# A nanobody against dirigent protein 4

Our target was dirigent protein 4 from Arabidopsis thaliana, or possibly one domain of it. The site combined a stretch of strand with several loops, offering both nonpolar side chains and exposed backbone.

Target sequence: EYFSETRPITPKQLVVTNLHFFFHDTLTAPNPSAILIAKPTHTRGDNDSSPSPFGSLFALDDPLTVGPDPKSEKIGNARGMYVSSGKHVPTLTMYVDFGFTSGKFNGSSIAVFSRNTITEKEREVAVVGGRGRFRMARGVAQLNTYYVNLTNGDAIVEYNVTLYHY

Starting nanobody: QVQLVESGGALVQPGGSLRLSCAASGFTSSLLVYRWYRQAPGKEREWVAAILLSLDMTTYEDSVKGRFTISRDDARNTVYLQMNSLKPEDTAVYYCAASSWPGGGGSSGRDDYDHWGQGTQVTVSS

Structure prediction before any mutation:
Amino acid sequence: EYFSETRPITPKQLVVTNLHFFFHDTLTAPNPSAILIAKPTHTRGDNDSSPSPFGSLFALDDPLTVGPDPKSEKIGNARGMYVSSGKHVPTLTMYVDFGFTSGKFNGSSIAVFSRNTITEKEREVAVVGGRGRFRMARGVAQLNTYYVNLTNGDAIVEYNVTLYHY
Amino acid sequence: QVQLVESGGALVQPGGSLRLSCAASGFTSSLLVYRWYRQAPGKEREWVAAILLSLDMTTYEDSVKGRFTISRDDARNTVYLQMNSLKPEDTAVYYCAASSWPGGGGSSGRDDYDHWGQGTQVTVSS
């Protein structure tokens, strides 16, 4: 039998932290921040032999910045993966750690595991946890697509995050 | 399977206008981006314009900006290229392409996800 212990706790004061930053997803050579690591070889559907991004898996190490200009102050990296999980409507599922490398929250991170409805300019993703200063965090991030390059798919997404933690 | 059919190509005089159509059929709800390309005789195919359907965002190649407009009709599953102030150098076969992804993942490129039509001829001459 494994060890376990349960006891009541006194409630701690919950605080709200708001974060704002820009997320840069670069798919193009020579220096992509997101790369394809697996894709299905089989096409979708019975009579559809066309290739499809559904089922494609990407690894990412995307910079986070204070402003939308890629040259603005870098404050961290988003690291993890996303999978194209919409069979008929383009949808990503994100599994991404947003780590901060400067400022008040240097060394802390928030965890996102969520559907990302990339067909919507504005959408939300769930914050399901955190590390360091954000231990036990829960919250929501409001995403706004700031820029998309339609020839190559590079994107900049604005994040407004509301975190509840102790 | 997605199928794309271009139409509207014609012979026109310099300064004239045409509207090309790209009608899509099949599993069109998976399509995110439409692009127009053109290929003049003896030249490489070149990109002309693109539209991201979900955000209604458009971009154009520099030589056509202000003269060409890409638009859509969701009820008909059709994307248009309105071409104004046509010049002889606009003479080409125009192709419509559609993709479920706005770009490709690194080395595989976006071409792995594109569907193409057969093309429609536009000729601009006196």

Numbering ran sequentially along each chain, with no antibody scheme. At the start, the binder's CDR2 loop lay against target T119, K121, T145 and L150, while CDR3 reached the region around target P53. All structures and binding effects here were computed, and none was tested experimentally.

Each round changed the best design so far, which I'll call the baseline.

## CDR2 near target L150, CDR3 near target P53

Round 1 made the binder changes T59M, W101F and G106F, which on this prediction would strengthen binding. In CDR2, methionine kept threonine's contact with target L150 and also reached N149. In CDR3, the smaller ring at 101 kept target P53, F58 and L92 but lost Y82, while F106 found no consistent partner. No single change could be credited, and all three entered the baseline.

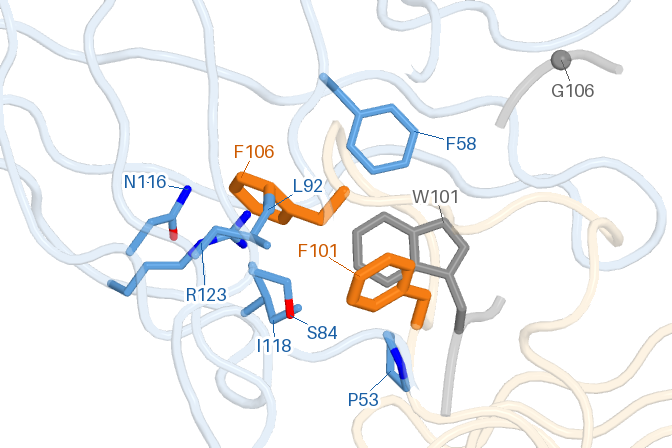
W101F and G106F near target P53, F58 and L92, with old side chains gray, new ones orange and target residues blue. The close-ups each come from a single predicted structure, whose polar contacts are dashed; only those that persist from model to model count as bonds in the text.

With S30N and M59T in round 2, predicted binding strength shrank. In CDR1, asparagine turned a glancing contact into hydrogen bonds with the backbone of target K87, H88 and V89. However, threonine at 59 gave up target N149, and the binder shifted. The new hydrogen bonds apparently weren't enough, and the baseline stayed.

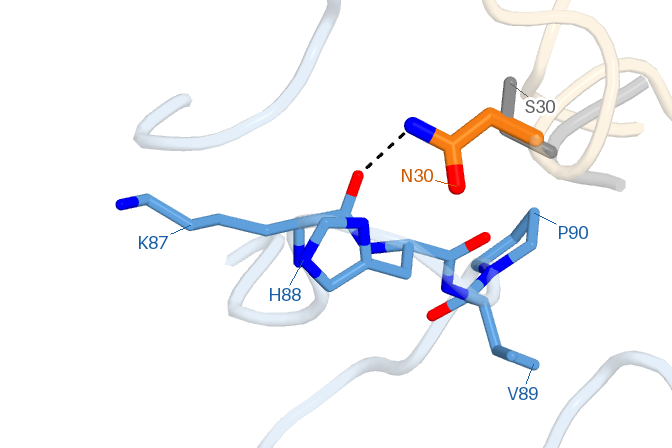
S30N beside target K87, H88, V89 and P90.

In round 3, M59N and S100R likely made the nanobody a tighter binder than the baseline. Asparagine lost target N149 but stayed against L150 and hydrogen-bonded to its backbone, a natural role for a short amide. Arginine in CDR3 left serine's partner, target P53, and only grazed K87, H88 and P90 as the binder moved. The backbone bond was a plausible contributor, and both changes were carried forward.

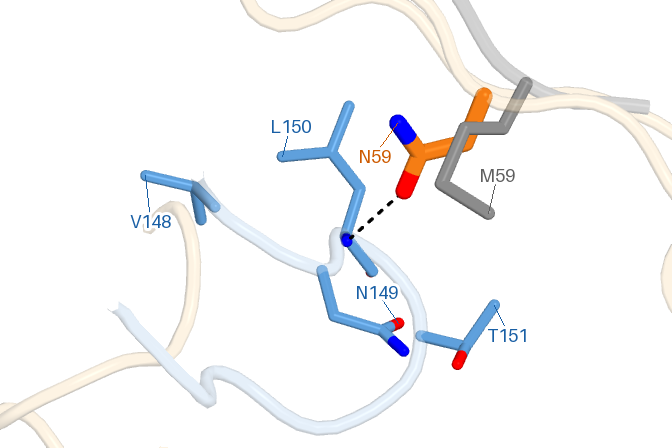
M59N beside target V148, N149, L150 and T151.

Let's talk about round 4, R100S and F106G: the pair badly hurt predicted binding. In the current baseline, binder F106 had settled against target P53, S84, L92 and I118. Glycine had no side chain to cover that largely nonpolar patch and merely brushed target T151. Position 100 made only light contact either way. The binder also moved and lost hydrogen bonds to target L150 and T119. Removing the ring seemed the likelier cause, and neither change was kept.

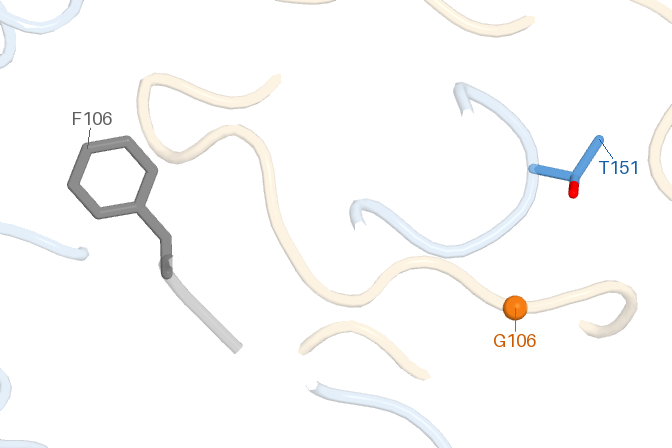
F106G near target T151, with the old binder laid onto the new pose.

In the R100S and F101W variant of round 5, modelled recognition of the target was intact. Serine only skimmed target P90, and tryptophan kept P53 but lost P90, which binder P102 picked up. Arginine thus appeared dispensable in this pairing, lending some support to the role of F106 in the previous round. The baseline was unchanged.

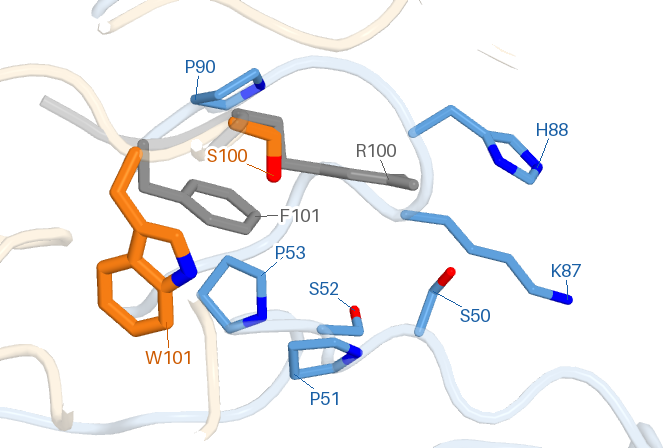
F101W and R100S near target P53, K87, H88 and P90.

Round 6 brought A50I, M57Q and D112S, which by this estimate would make binding far weaker. In CDR2, A50 had rested on target L150 and M57 on T145, while D112 in CDR3 had hardly reached target P51. The variant could not be placed reliably, so its contacts offered no explanation. Crowding at 50 or added polarity at 57 might have contributed. The set was dropped.

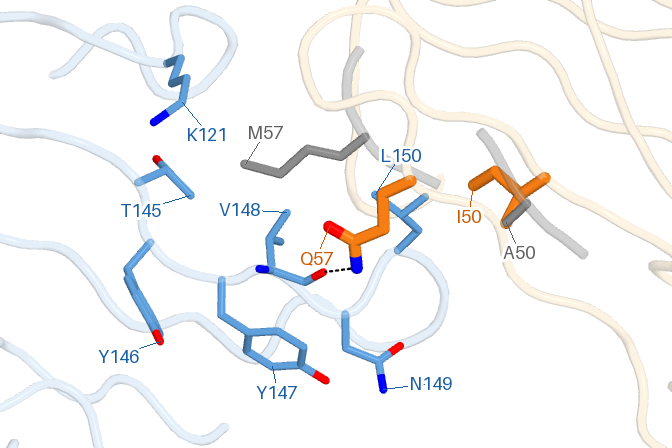
M57Q and A50I near target T145, V148 and L150.

## Along CDR3

For R100S with S107P in round 7, the computed strength of binding fell. Where arginine had made faint contact, serine met target P53 and hydrogen-bonded to the backbone of P51. Proline gave the previously unengaged position 107 contacts with target L36, S56 and F58. But the binder shifted, separating its M57 from target T145 and its F101 from target P90. Those losses may have outweighed the gains, and the baseline stood.

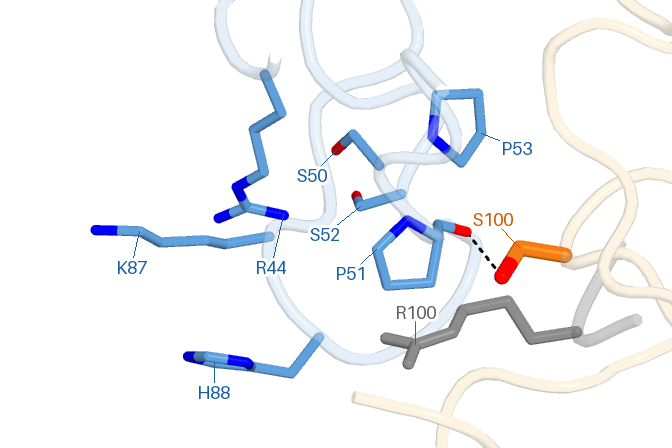
R100S near target P51, P53, K87 and H88.

In round 8, F101W and S107P likely left the binder neither tighter nor looser. The larger ring kept target P53 and P90 and added L92 and I118, while proline met target L36. Binder R100 formed salt bridges with target D46 and D48, but M57 again lost target T145. The richer CDR3 contacts brought no clear advantage, and the pair was set aside.

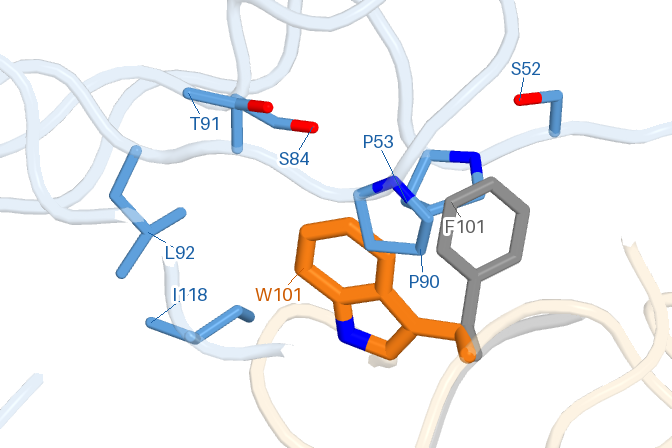
F101W among target P53, P90, L92 and I118.

Consider P102I and Y113F, in round 9: they made little difference to predicted binding. Proline had only skirted the target, whereas isoleucine lay against target G153 and formed a backbone-to-backbone hydrogen bond with it. Phenylalanine kept tyrosine's contacts with target P51, S52 and P53, suggesting that these needed no hydroxyl. Meanwhile, CDR2 lost its bond to target T119 and its packing against T145. Neither change was adopted.

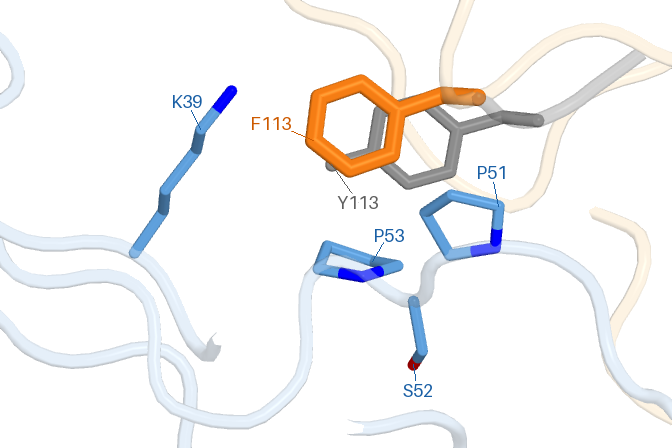
Y113F beside target P51, S52 and P53.

With G104M, G105Y and D112F in round 10, predicted recognition was about the same. Methionine traded glycine's backbone bond to target G153 for packing against I118, V148, G153 and A155. The new rings replaced marginal contacts, with tyrosine reaching target D25, Y82, L92 and I118, and phenylalanine covering P51, S52 and P53. Binder Y113 lost the latter two, so the added bulk seemed partly to exchange one contact for another. The baseline remained.

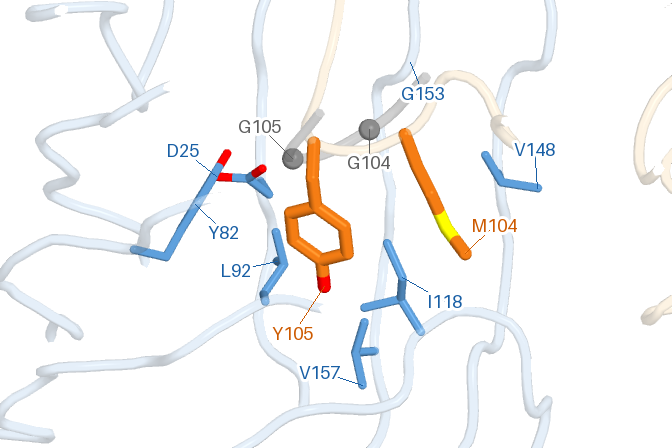
G105Y and G104M near target Y82, L92, I118, V148 and G153.

Round 11 paired I51W with G104M, which on this prediction would weaken binding greatly. Position 51 in CDR2 scarcely met target L150 with either side chain. Methionine again gave up the backbone bond to target G153, this time contacting V148 and A155. Since G104M had been tolerated in other company, suspicion fell on the tryptophan, which may have distorted CDR2 as binder M57 left target T145. Both changes were discarded.

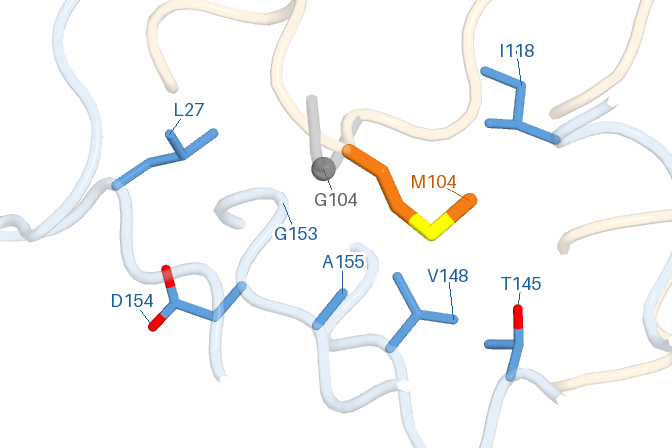
G104M near target V148, G153 and A155.

## Around target P90, I118 and T119

In round 12, F101W and S108D likely produced a tighter binder than the baseline. Tryptophan kept target P90 but left P53 for I118 and T119. Elsewhere, binder M57 gained target V148, and P102 gained target L150. Position 108 had no stable partner before or after. The broad ring may have suited this location, but F101W had appeared in neutral pairs earlier, so an indirect role for aspartate remained possible. Both changes joined the baseline.

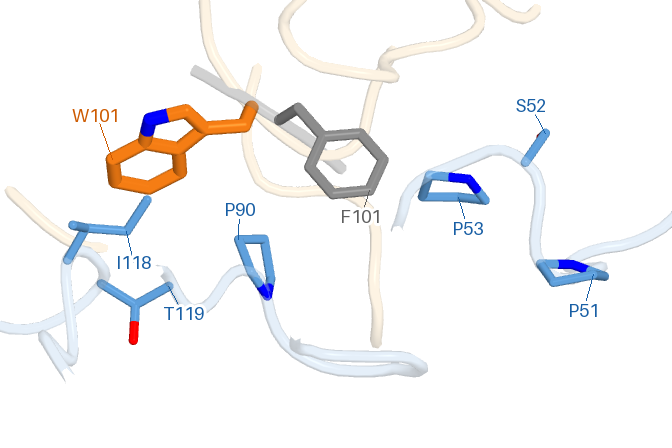
F101W among target P53, P90, I118 and T119.

Let's turn to S54P and W101F in round 13, which hurt binding in the model. Proline in CDR2 still touched target T119 but, lacking serine's hydroxyl, lost the hydrogen bond to its backbone. Phenylalanine left target P90, I118 and T119 for P53 and F58. Both changes thus reduced contact around target T119, a plausible reason for the decline, and neither was retained.

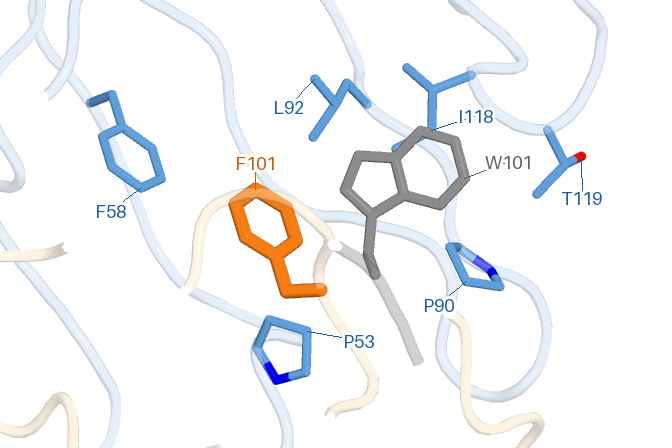
W101F near target P53, F58, P90 and T119.

In round 14's variant, D108S with R110E, computed recognition was essentially preserved. Neither CDR3 position engaged the target consistently, before or after, which may explain why their charges could be rearranged. The result also suggested that aspartate at 108 was not essential. The baseline stayed as it was.

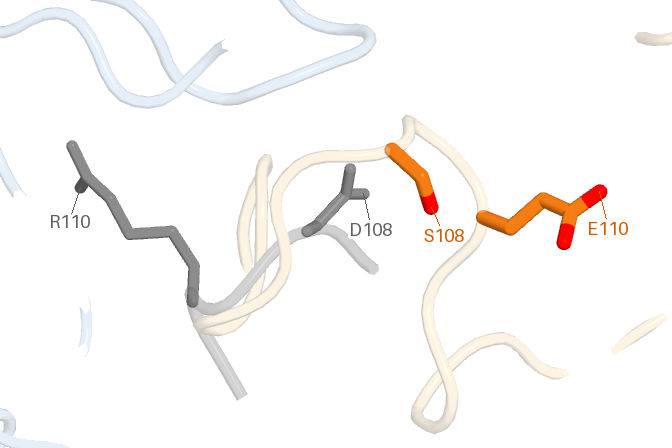
R110E and D108S, with the old binder laid onto the new pose and no target residue close enough to draw.

Round 15 introduced S54G and W101Y, which by this calculation would make binding much weaker. Glycine lost the hydrogen bond to target T119 and was left just grazing it. Tyrosine also lost T119, although it kept target P90 and I118, added P53, S84 and L92, and hydrogen-bonded to S84 and the backbone of T91. As in round 13, gains elsewhere seemed unable to replace the hold on target T119. The pair was rejected.

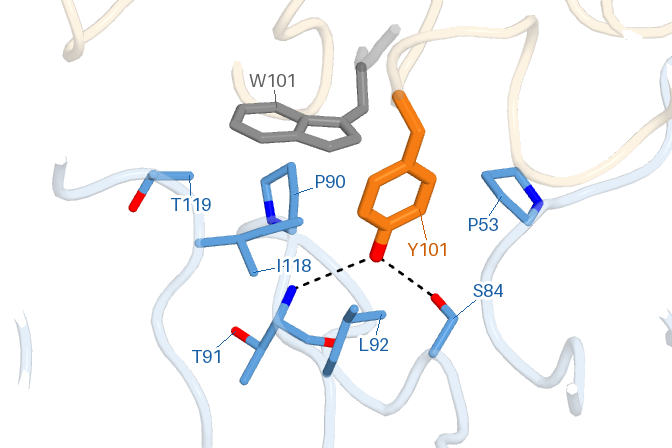
W101Y among target S84, P90, T91, I118 and T119.

## Where CDR2 and CDR3 meet at target L150

For N59T, R100S and P102F in round 16, expected binding strength dropped sharply. In the baseline, binder N59 and P102 both touched target L150, with N59 bonding to its backbone. R100 by now lay against target P53, H88 and P90 and bonded to the backbone of G86 and K87. No dependable arrangement emerged for the variant, so the loss could not be traced to any one change. The baseline held.

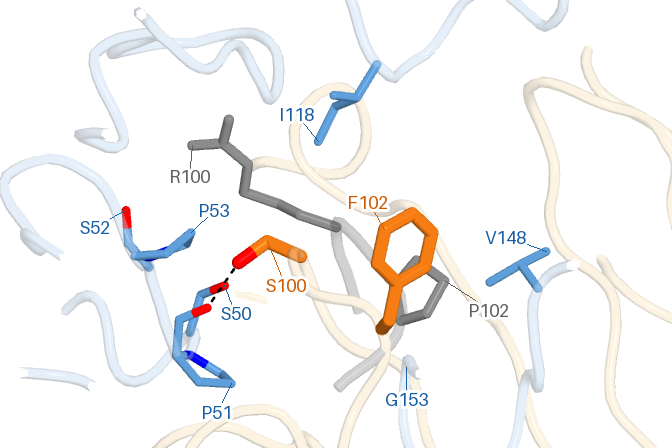
R100S and P102F near target P53, I118, V148 and G153.

In round 17, T58Y, W101Y and R110L likely made the nanobody a looser binder. Position 58 in CDR2 stayed at the fringe of target L150, and leucine at the previously free position 110 only brushed target T151. Tyrosine at 101 hydrogen-bonded to target S84 and the backbone of G86, but again gained P53 and lost T119. Binder P102 also left target L150. That repositioning may have been the cost, and none of the changes was kept.

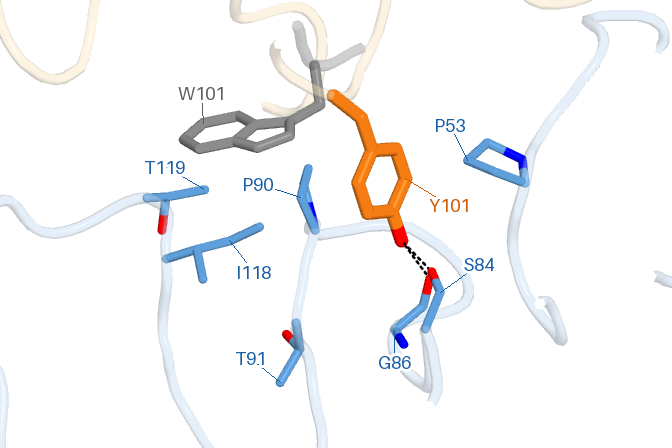
W101Y near target S84, G86, P90 and T119.

Take P102W and G109V, in round 18: they slightly hurt predicted binding. The new tryptophan kept proline's contact with target L150 and added I118 and T119, but binder L32 and W101 both lost T119. Valine made only fleeting contact with target P53 and S56, where glycine had lacked a regular partner. The neighbouring tryptophans may have competed for one surface. The baseline was retained.

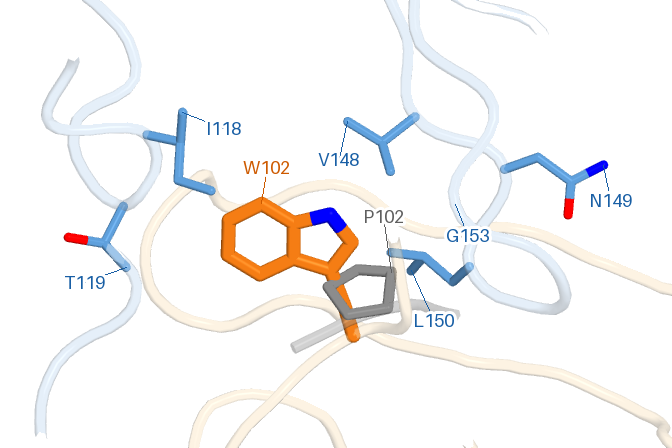
P102W near target I118, T119 and L150.

With M57Q, N59F and W101M in round 19, modelled recognition was far poorer. The changes put a polar amide where methionine had met target T145 and V148, removed the side chain that bonded to target L150, and replaced the ring spanning target P90, I118 and T119. Any of these could have mattered, but the modelled complex was too uncertain to say. They were not carried forward.

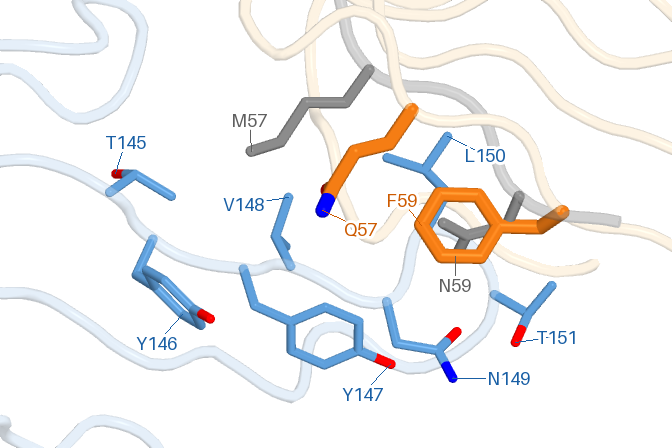
N59F and M57Q near target T145, V148 and L150.

## What this target wants from a binder

The best design came from round 12. It differed from the start by T59N, S100R, G106F and S108D and was predicted to bind far better, with moderate confidence in its interface.

Final nanobody: QVQLVESGGALVQPGGSLRLSCAASGFTSSLLVYRWYRQAPGKEREWVAAILLSLDMTNYEDSVKGRFTISRDDARNTVYLQMNSLKPEDTAVYYCAASRWPGGGFSDGRDDYDHWGQGTQVTVSS

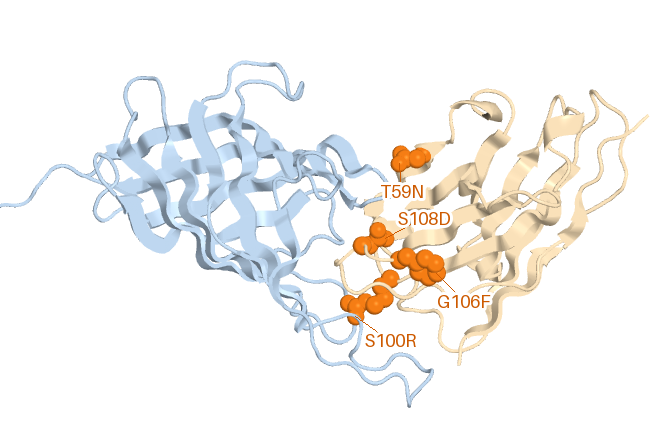
The final complex, with the target pale blue, the binder pale orange and side chains that differ from the start as orange spheres.

The predictions favored surrounding target L150 with compact nonpolar side chains, namely binder A50, L52 and P102, while R35 and N59 hydrogen-bonded to its backbone. Nearby, binder L55 and M57 supplied nonpolar contact with target T145, and framework W47 met target T151.

They also favored a hold on target T119, through a small hydrogen-bonding serine at binder position 54 and a broad tryptophan at 101 that reached target P90 and I118 as well. Binder R100 offered a long hydrogen-bond donor to the backbone of target G86 and K87, though serine was tolerated there in one pairing. A ring at binder position 106 seemed useful earlier, but neither F106 nor D108 was among the final contacts, so their roles stayed uncertain.

Since every round combined changes, these preferences were inferences. The predictions argued against combinations that removed the hydroxyl at binder position 54, added bulk at 50 or 51, or put glutamine at 57. Extra CDR3 contacts repeatedly brought no predicted gain when CDR2 gave up its own contacts with target T119 or T145.